The target is a DUF222 domain-containing protein from Micromonosporaceae: MTYLRGEALMPANVLHQPRVAFDAARTLVDVCAADDIFAWYGDQLAAVLGPSYQRDLLATRTELTRSQRVDIRNIETGKWRVKLEDVLRTRADIAERLHHLTQSATTRLARE

The starting design is an 81-residue minibinder: NEDEEEEEEEEELEERLIELDDMFERLYEYKLSGNTRKGIEIVLEIVAKILELEKNTKNYEAASMYWIYLLIFIKYYFLEQ

In silico complex, binder last:
Amino acid sequence: MTYLRGEALMPANVLHQPRVAFDAARTLVDVCAADDIFAWYGDQLAAVLGPSYQRDLLATRTELTRSQRVDIRNIETGKWRVKLEDVLRTRADIAERLHHLTQSATTRLARE
Amino acid sequence: NEDEEEEEEEEELEERLIELDDMFERLYEYKLSGNTRKGIEIVLEIVAKILELEKNTKNYEAASMYWIYLLIFIKYYFLEQ
């Protein structure tokens, strides 16, 4: 059963954009470890933000696998958070789409 | 009532994190304006706020994320671009 939250249906101008970016970054890093949804998420990310973001996602998954740092997940989350905040500063119109993608990914992660 | 206490603690944590996020927005604005003095002042305020978060909530994971985020933020916006 999916929880219903008012934020899921709010217009982009009522969303707290830094929280949208942070939630998306955390979820993105979690998706990198979920083989069964990774390709779907990458395609959706490219549709929302462009194909360069899908390439960056692949690089993140590689780094999460290769790195021996205990804090690598926090580092990759921070990098994505800054990247996503930056894009939302100039393309606020995509905040709702990014929020919805994050919710969809969270739901898939819980089911799988 | 334990469920209400946990819900209140989560709301207080979230409010602190939103306040902290808003401080990062001000830092970004000072970067755009080239106001280095105010940029340094807000970085010091962010440092103090993260320490306050650690002390008041004991959420060391959240504090650690914000320390790392601060460094990445500065690197990205002030050093690399």
């Amino acid at each position: 059963m999916t929880y219903l939250r008012g934020e899921a249906l709010m217009p982009a101008n009522v969303l707290h954009q830094p929280r949208v970016a942070f939630d998306a970054a955390r979820t993105l890093v979690d998706v990198c470890a979920a083989d069964d949804i990774f390709a779907w998420y990458g395609d959706q990310l490219a549709a929302v933000l462009g194909p360069s973001y899908q390439r960056d996602l692949l690089a993140t998954r590689t780094e999460l696998t290769r790195s021996q740092r205990v804090d690598i997940r926090n580092i990759e989350t921070g990098k994505w958070r800054v990247k996503l905040e930056d894009v939302l500063r100039t393309r606020a119109d995509i905040a709702e789409r990014l929020h919805h993608l994050t919710q969809s990914a969270t739901t898939r992660l819980a089911r799988e | 009532n334990e469920d209400e206490e946990e819900e209140e603690e989560e709301e207080e944590l979230e409010e602190r994190l939103i306040e902290l996020d808003d401080m990062f927005e001000r830092l970004y604005e000072y970067k755009l304006s080239g106001n280095t003095r105010k940029g340094i002042e807000i970085v010091l305020e962010i440092v103090a706020k993260i320490l306050e978060l650690e002390k008041n909530t004991k959420n060391y994971e959240a504090a650690s994320m914000y320390w790392i985020y601060l460094l990445i933020f500065i690197k990205y916006y002030f050093l690399e671009q």

The site is a helical surface where the target's arginines R19, R26, R81 and R89 and its acidic E85 and D86 lie among the nonpolar F22, I75 and V82. The binder meets it with helices 1 and 3. All structures and outcomes here come from computation, and none has been measured in an experiment. Every mutation is in the binder, and each design is built from and compared with the current lead, initially the starting design.

What does I18M/Y76E/Y77F do? It is predicted to destabilize the complex severely, leaving no reliable pose. In the current lead, I18 on helix 1 rests against target R19, while Y76 and Y77 on helix 3 both hydrogen-bond to target D86. Phenylalanine lacks the necessary hydroxyl, and glutamate would bring a negative charge toward that aspartate. Either could contribute, but their effects are not separated.

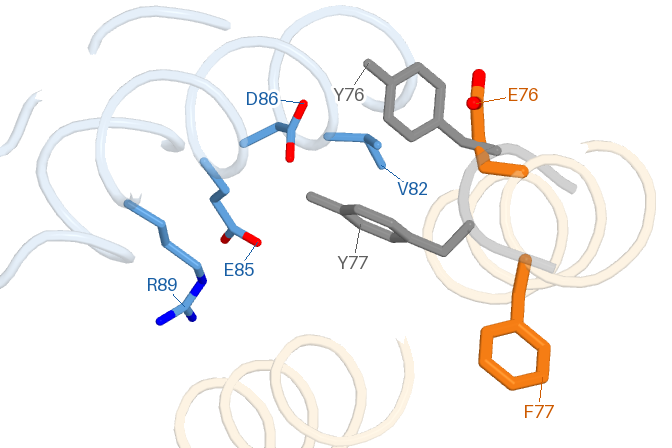
Y76E and Y77F near target V82, E85, D86 and R89, with old side chains gray, new ones orange and target residues blue. In every panel, a dashed line is a polar contact in that particular model; the discussion ignores those that don't recur across predictions.

How does D22W/Y69Q/I72L fare? Predicted binding is greatly reduced, and the binder's placement becomes uncertain. Binder D22 originally hydrogen-bonds to target H16. On helix 3, Y69 lies against target R81 and V82 and hydrogen-bonds to E85, while I72 nestles among target I75, G78, K79 and V82. Losing the aromatic ring and reshaping the aliphatic side chain may spoil this central packing.

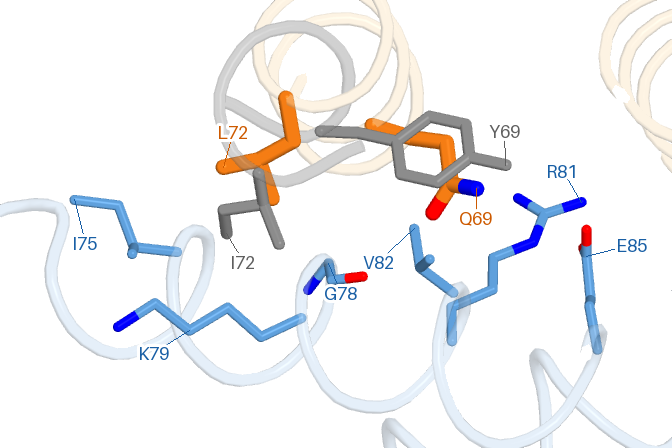
Y69Q and I72L beside target I75, G78, K79, R81, V82 and E85.

What happens with I68G alone? The modelled interaction gets much weaker, with no dependable pose. I68 on helix 3 contacts target D71, N74 and I75. Glycine removes that side chain and makes a helix more flexible, and in this sequence either cost could account for the result.

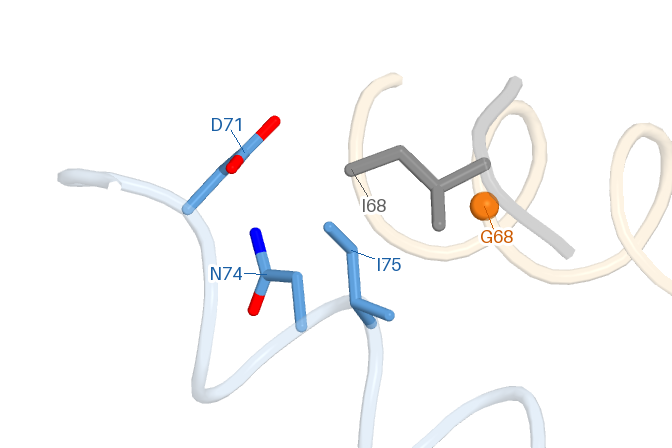
I68G overlaid on the earlier pose, near target D71, N74 and I75.

Does A62T change anything? It is predicted to be tolerated, with binding about the same. Neither alanine nor threonine at this helix 3 position keeps a steady contact with the target. Elsewhere, binder L17 gains contact with target R19 and binder I68 loses target D71. The mutation is not kept in this round.

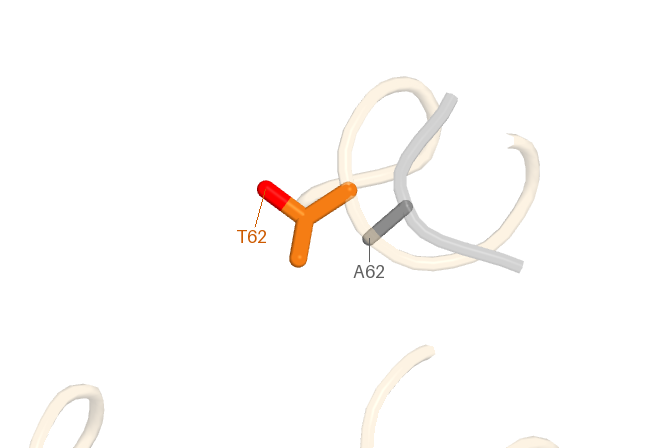
A62T, with no target residue close enough to draw.

What about I18L/Y66D/I72T? This design is predicted to weaken binding. Where I18 lay against target R19, L18 only grazes target H16. Y66 on helix 3 both packs against and hydrogen-bonds to target R81, whereas D66 holds no lasting contact despite its complementary charge, perhaps because it is too short. T72 retains target G78, K79 and V82 but loses I75. The pose also shifts, and binder D21 loses its salt bridge to target R81.

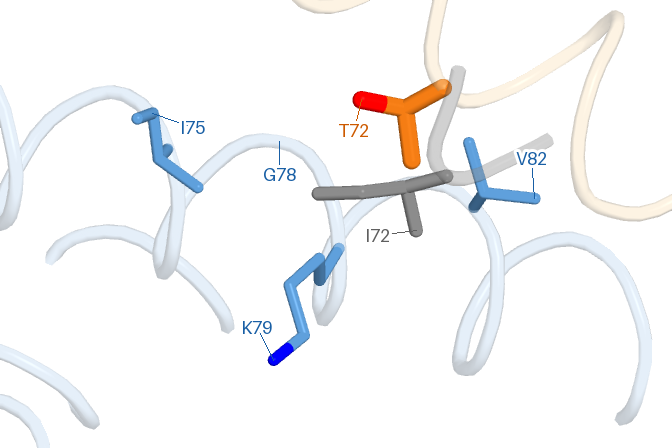
I72T beside target I75, G78, K79 and V82.

How does the complex respond to I18Y/E25F/I72D? The combination is predicted to be highly damaging, and no trustworthy pose emerges. E25 on helix 1 touches target P18 and pairs with R89, though it also sits near the like-charged E85. Phenylalanine removes the attraction along with the repulsion. Meanwhile, Y18 adds bulk near target R19, and D72 puts a charge into a largely nonpolar contact, a plausible source of the loss.

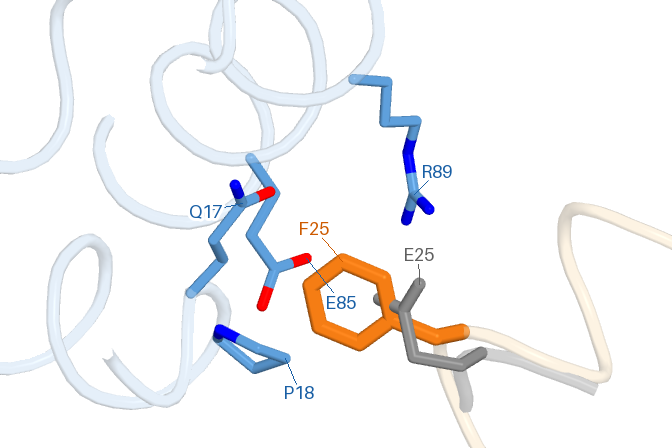
E25F overlaid on the earlier pose, near target Q17, P18, E85 and R89.

What follows from D21N/D22S/I72R? Predicted binding falls sharply, and the binder finds no convincing position. D21 on helix 1 forms salt bridges with target R19 and R81, which neutral asparagine cannot replace. S22 may miss the hydrogen bond to target H16, and R72 would bring a long, positive side chain toward target K79.

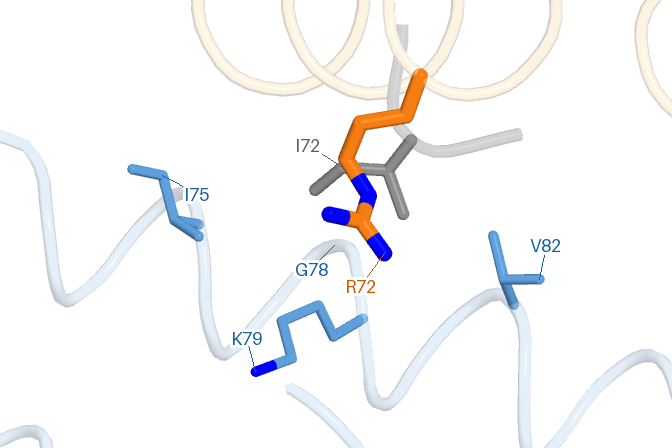
I72R overlaid on the earlier pose, near target I75, G78, K79 and V82.

What is the effect of D22N/M65W/Y69E/Y77R? It is predicted to weaken binding greatly, with no clear pose to inspect. In the current lead, M65 on helix 3 fits among target F22, R26, N74 and T77, where tryptophan may be too bulky. E69 would face the target's acidic E85, and R77 replaces a tyrosine that hydrogen-bonds to target D86 and R89. No single mutation can be blamed.

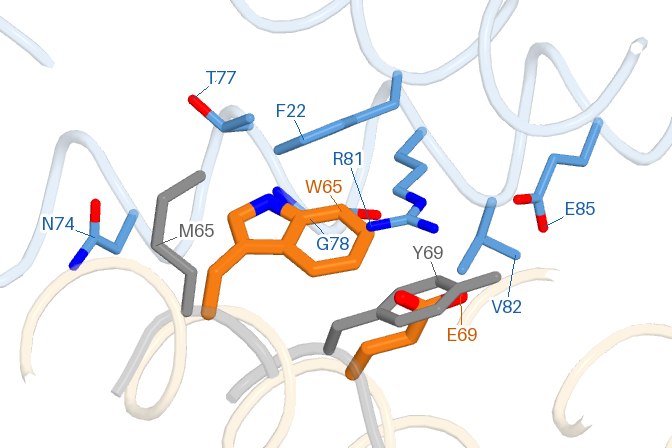
M65W and Y69E overlaid on the earlier pose, near target F22, N74, T77, R81, V82 and E85.

Where does Y28K/L53M/I72V/Y76K leave the design? The modelled interaction becomes far weaker and the pose unreliable. Y28 on helix 1 lies against target R89, so lysine there could introduce repulsion. V72 shortens a central packing residue, and K76 gives up the ring that meets target V82 and D86. L53, on helix 2, has no regular target contact to lose.

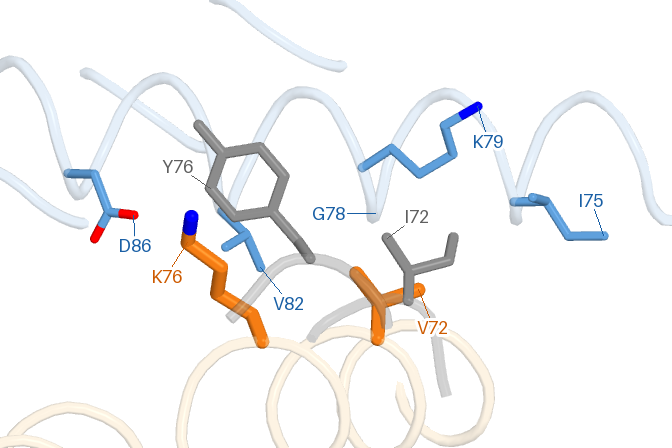
I72V and Y76K beside target I75, G78, K79, V82 and D86.

How does E10Q/M65L/Y76K compare? Predicted binding is improved, and this design becomes the current lead. K76 still packs against target V82 and replaces the tyrosine's hydrogen bond to D86 with a salt bridge. L65 keeps target F22, N74 and T77 but lets go of R26, while binder Y66 gains contact with target F22. Position 10 on helix 1 has no steady contact before or after. The new charge pair is a reasonable, though unisolated, explanation, and Y76K is evidently not harmful in every setting.

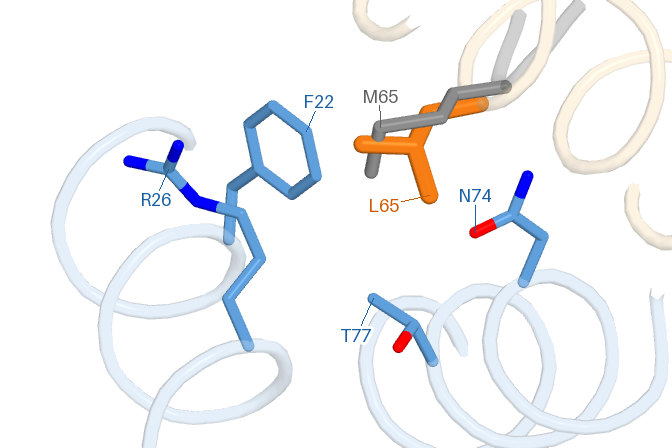
M65L beside target F22, R26, N74 and T77.

What does L17D bring? It is predicted to destabilize the complex. L17 on helix 1 leans on target R19 in the current lead, but aspartate makes no persistent contact. Binder Y66 also loses target F22, and binder I72 loses target I75. Arginine offers a nonpolar stem as well as a charged tip, and the leucine may be using that stem.

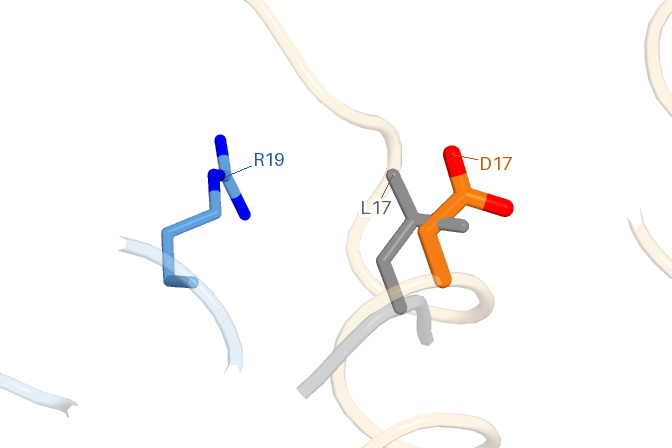
L17D beside target R19.

What comes of D21G/S64A/Y66K/I72Y? Predicted binding is drastically reduced, with no credible pose. G21 cannot form the salt bridges to target R19 and R81, and A64 on helix 3 lacks the hydroxyl that bonds to target N74. Y66 hydrogen-bonds to those same arginines, which would probably repel a lysine. Tyrosine at binder position 72 may also crowd the target helix near G78.

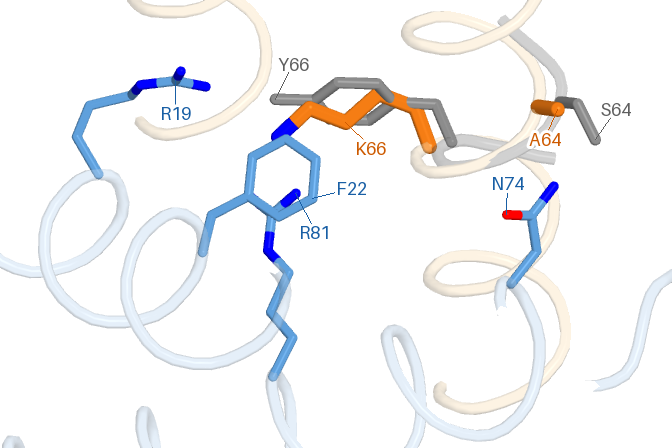
Y66K and S64A overlaid on the earlier pose, near target R19, F22, N74 and R81.

What does A62T do in the current lead? Here it is predicted to strengthen binding, and it is carried forward. Position 62 again has no steady target contact with either side chain, so the contacts do not explain the gain. The same mutation made little difference in the starting design, suggesting that its effect depends on the surrounding sequence.

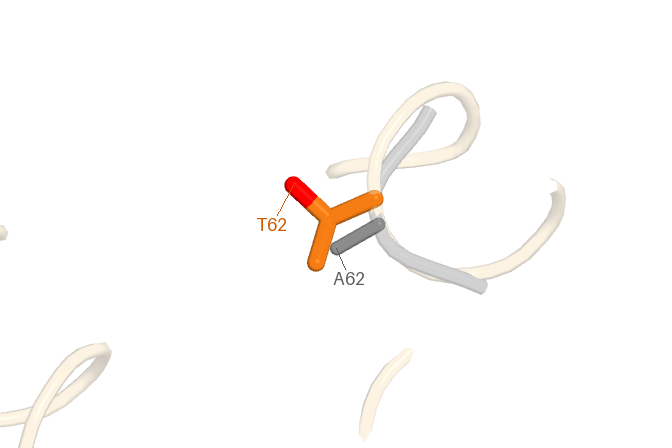
A62T, with no target residue within drawing range.

And E61L? It is predicted to be very damaging, and the binder can no longer be placed reliably. E61 on helix 3 only brushes target N74, too little to explain so large an effect. One possibility is that this peripheral position suits a polar side chain better than a greasy one.

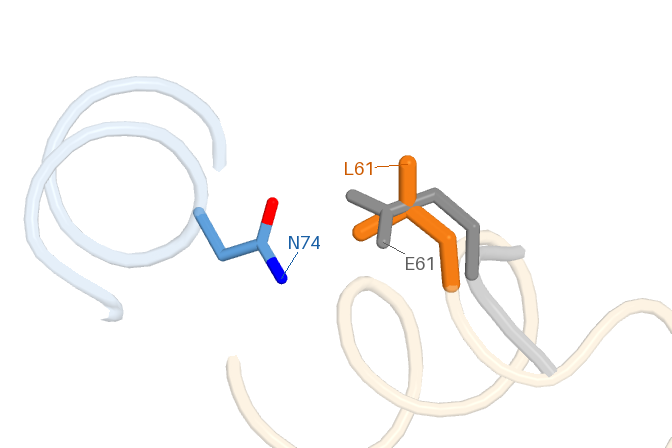
E61L overlaid on the earlier pose, near target N74.

What happens with E61K/S64G/L65E/I68G? This design is predicted to stabilize the complex greatly and becomes the current lead. E65 keeps the packing against target F22, gives up N74 and T77, and now lies along R26 and forms a salt bridge with it. Binder T62 gains a hydrogen bond to the same arginine, and binder L71 settles against target I75. K61, G64 and G68 only skim target N74, with G68 also grazing G78. On helix 1, L17 and I18 lose their packing against the target.

Engaging target R26 may drive the gain, with the glycines perhaps letting helix 3 sit differently, but the mutations arrive together. Notably, they include I68G, which alone was predicted to be highly damaging in the starting design.

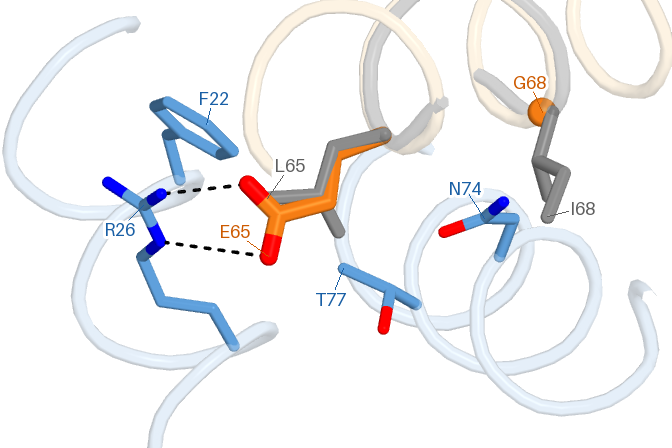
L65E and I68G near target F22, R26, N74 and T77, with the earlier binder overlaid on this design's pose.

How does K61R/E65D/Y69F/F73E fare? The modelled interaction gets much weaker, and no pose is dependable. D65 shortens the side chain that reaches target R26, while F69 removes the hydroxyl that bonds to target E85. F73 on helix 3 lightly touches target V82, so glutamate would put a charge near a nonpolar surface. R61 preserves its position's charge. Several of these changes may add up.

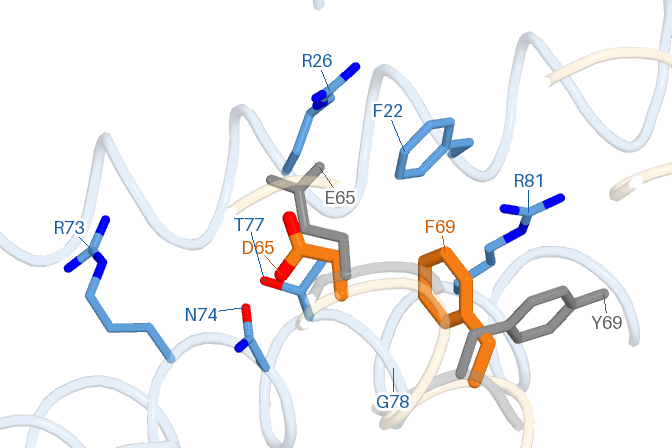
Y69F and E65D overlaid on the earlier pose, near target F22, R26, R73, N74, T77 and R81.

What is the result of K61E/G64A/E65L? Predicted binding is reduced. L65 packs against target F22, R26 and T77 but cannot form a salt bridge. Binder T62 loses its hydrogen bond to target R26, and binder L71 loses target I75, although binder E25 gains a salt bridge to target R89. Positions 61 and 64 make little or no contact either way, which points toward the glutamate at 65 as important without isolating it.

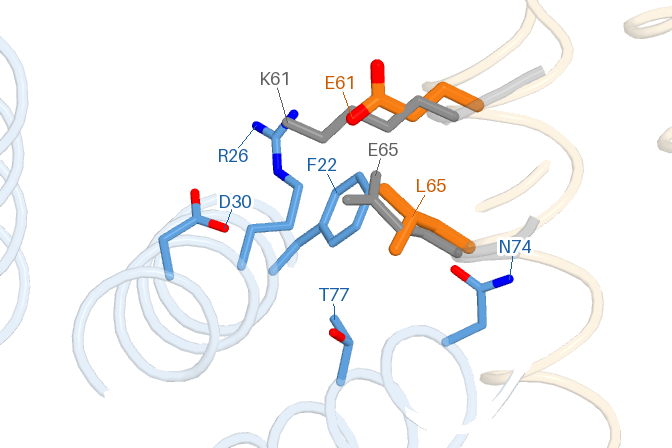
E65L and K61E near target F22, R26, D30, N74 and T77.

What about T62L/E65D/Y66N? It is predicted to weaken binding substantially. L62 trades the hydrogen bond to target R26 for packing against F22. D65 keeps a salt bridge to target R26, adds one to R73 and hydrogen-bonds to N74. N66 still hydrogen-bonds to target R81 but lacks the ring that covered F22 and R81. The extra polar contacts apparently cannot repay the losses, possibly those of the aromatic packing and the threonine's bond.

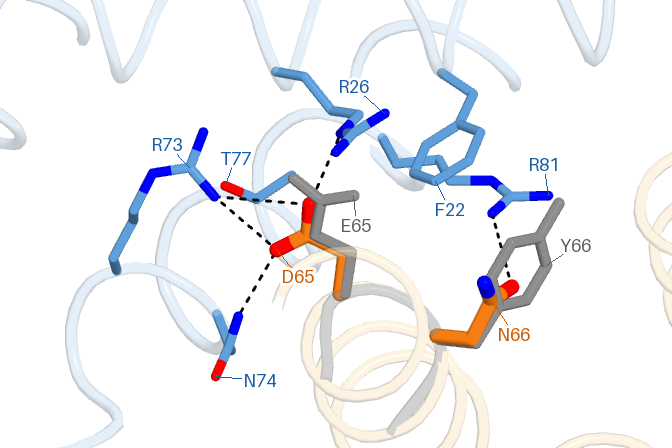
E65D and Y66N near target F22, R26, R73, N74, T77 and R81.

The best design overall carries E10Q/E61K/A62T/S64G/M65E/I68G/Y76K, has a confidently modelled interface, and is predicted to bind far more strongly than the starting design: NEDEEEEEEQEELEERLIELDDMFERLYEYKLSGNTRKGIEIVLEIVAKILELEKNTKNYKTAGEYWGYLLIFIKKYFLEQ

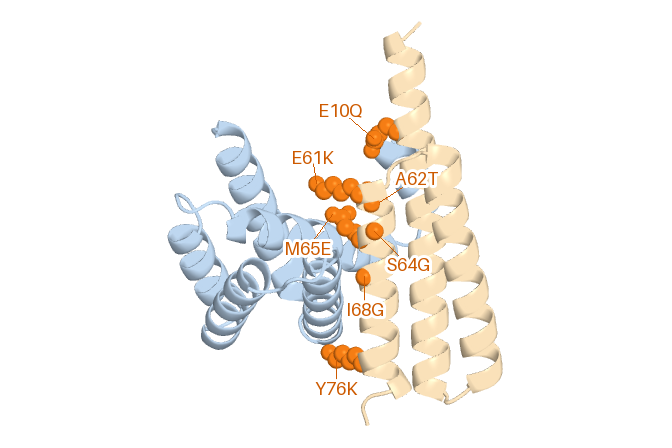
The whole final complex, with the target pale blue, the binder pale orange and side chains that differ from the start as orange spheres.

For this target, the predictions favor a binder whose helix 3 combines central packing with matched charges at either end. At one end, a glutamate at 65 lies against target F22 and pairs with R26, supported by a threonine at 62. In the middle, tyrosines at 66 and 69 cover target F22, R81 and V82 and hydrogen-bond to R81 and E85. Binder L71 and I72 supply aliphatic packing against target I75, G78, K79 and V82. At the other end, a lysine at 76 pairs with target D86, and a tyrosine at 77 bonds to target D86 and R89. Helix 1 adds the acidic E14 and D21 for target R19 and R81, and the ring of Y28 for target R89.

The predictions disfavor aspartate at binder position 17 and leucine at 61, each tested alone. Every design that replaces binder D21, Y66, Y69, I72 or Y77, or puts aspartate at 65, also has weaker predicted binding, although other mutations always accompany those changes. Glycine at 68 and threonine at 62 depend on context and are best judged within the whole sequence. Above all, the predictions caution against trading a well-packed side chain for a charge simply because an opposite charge lies nearby.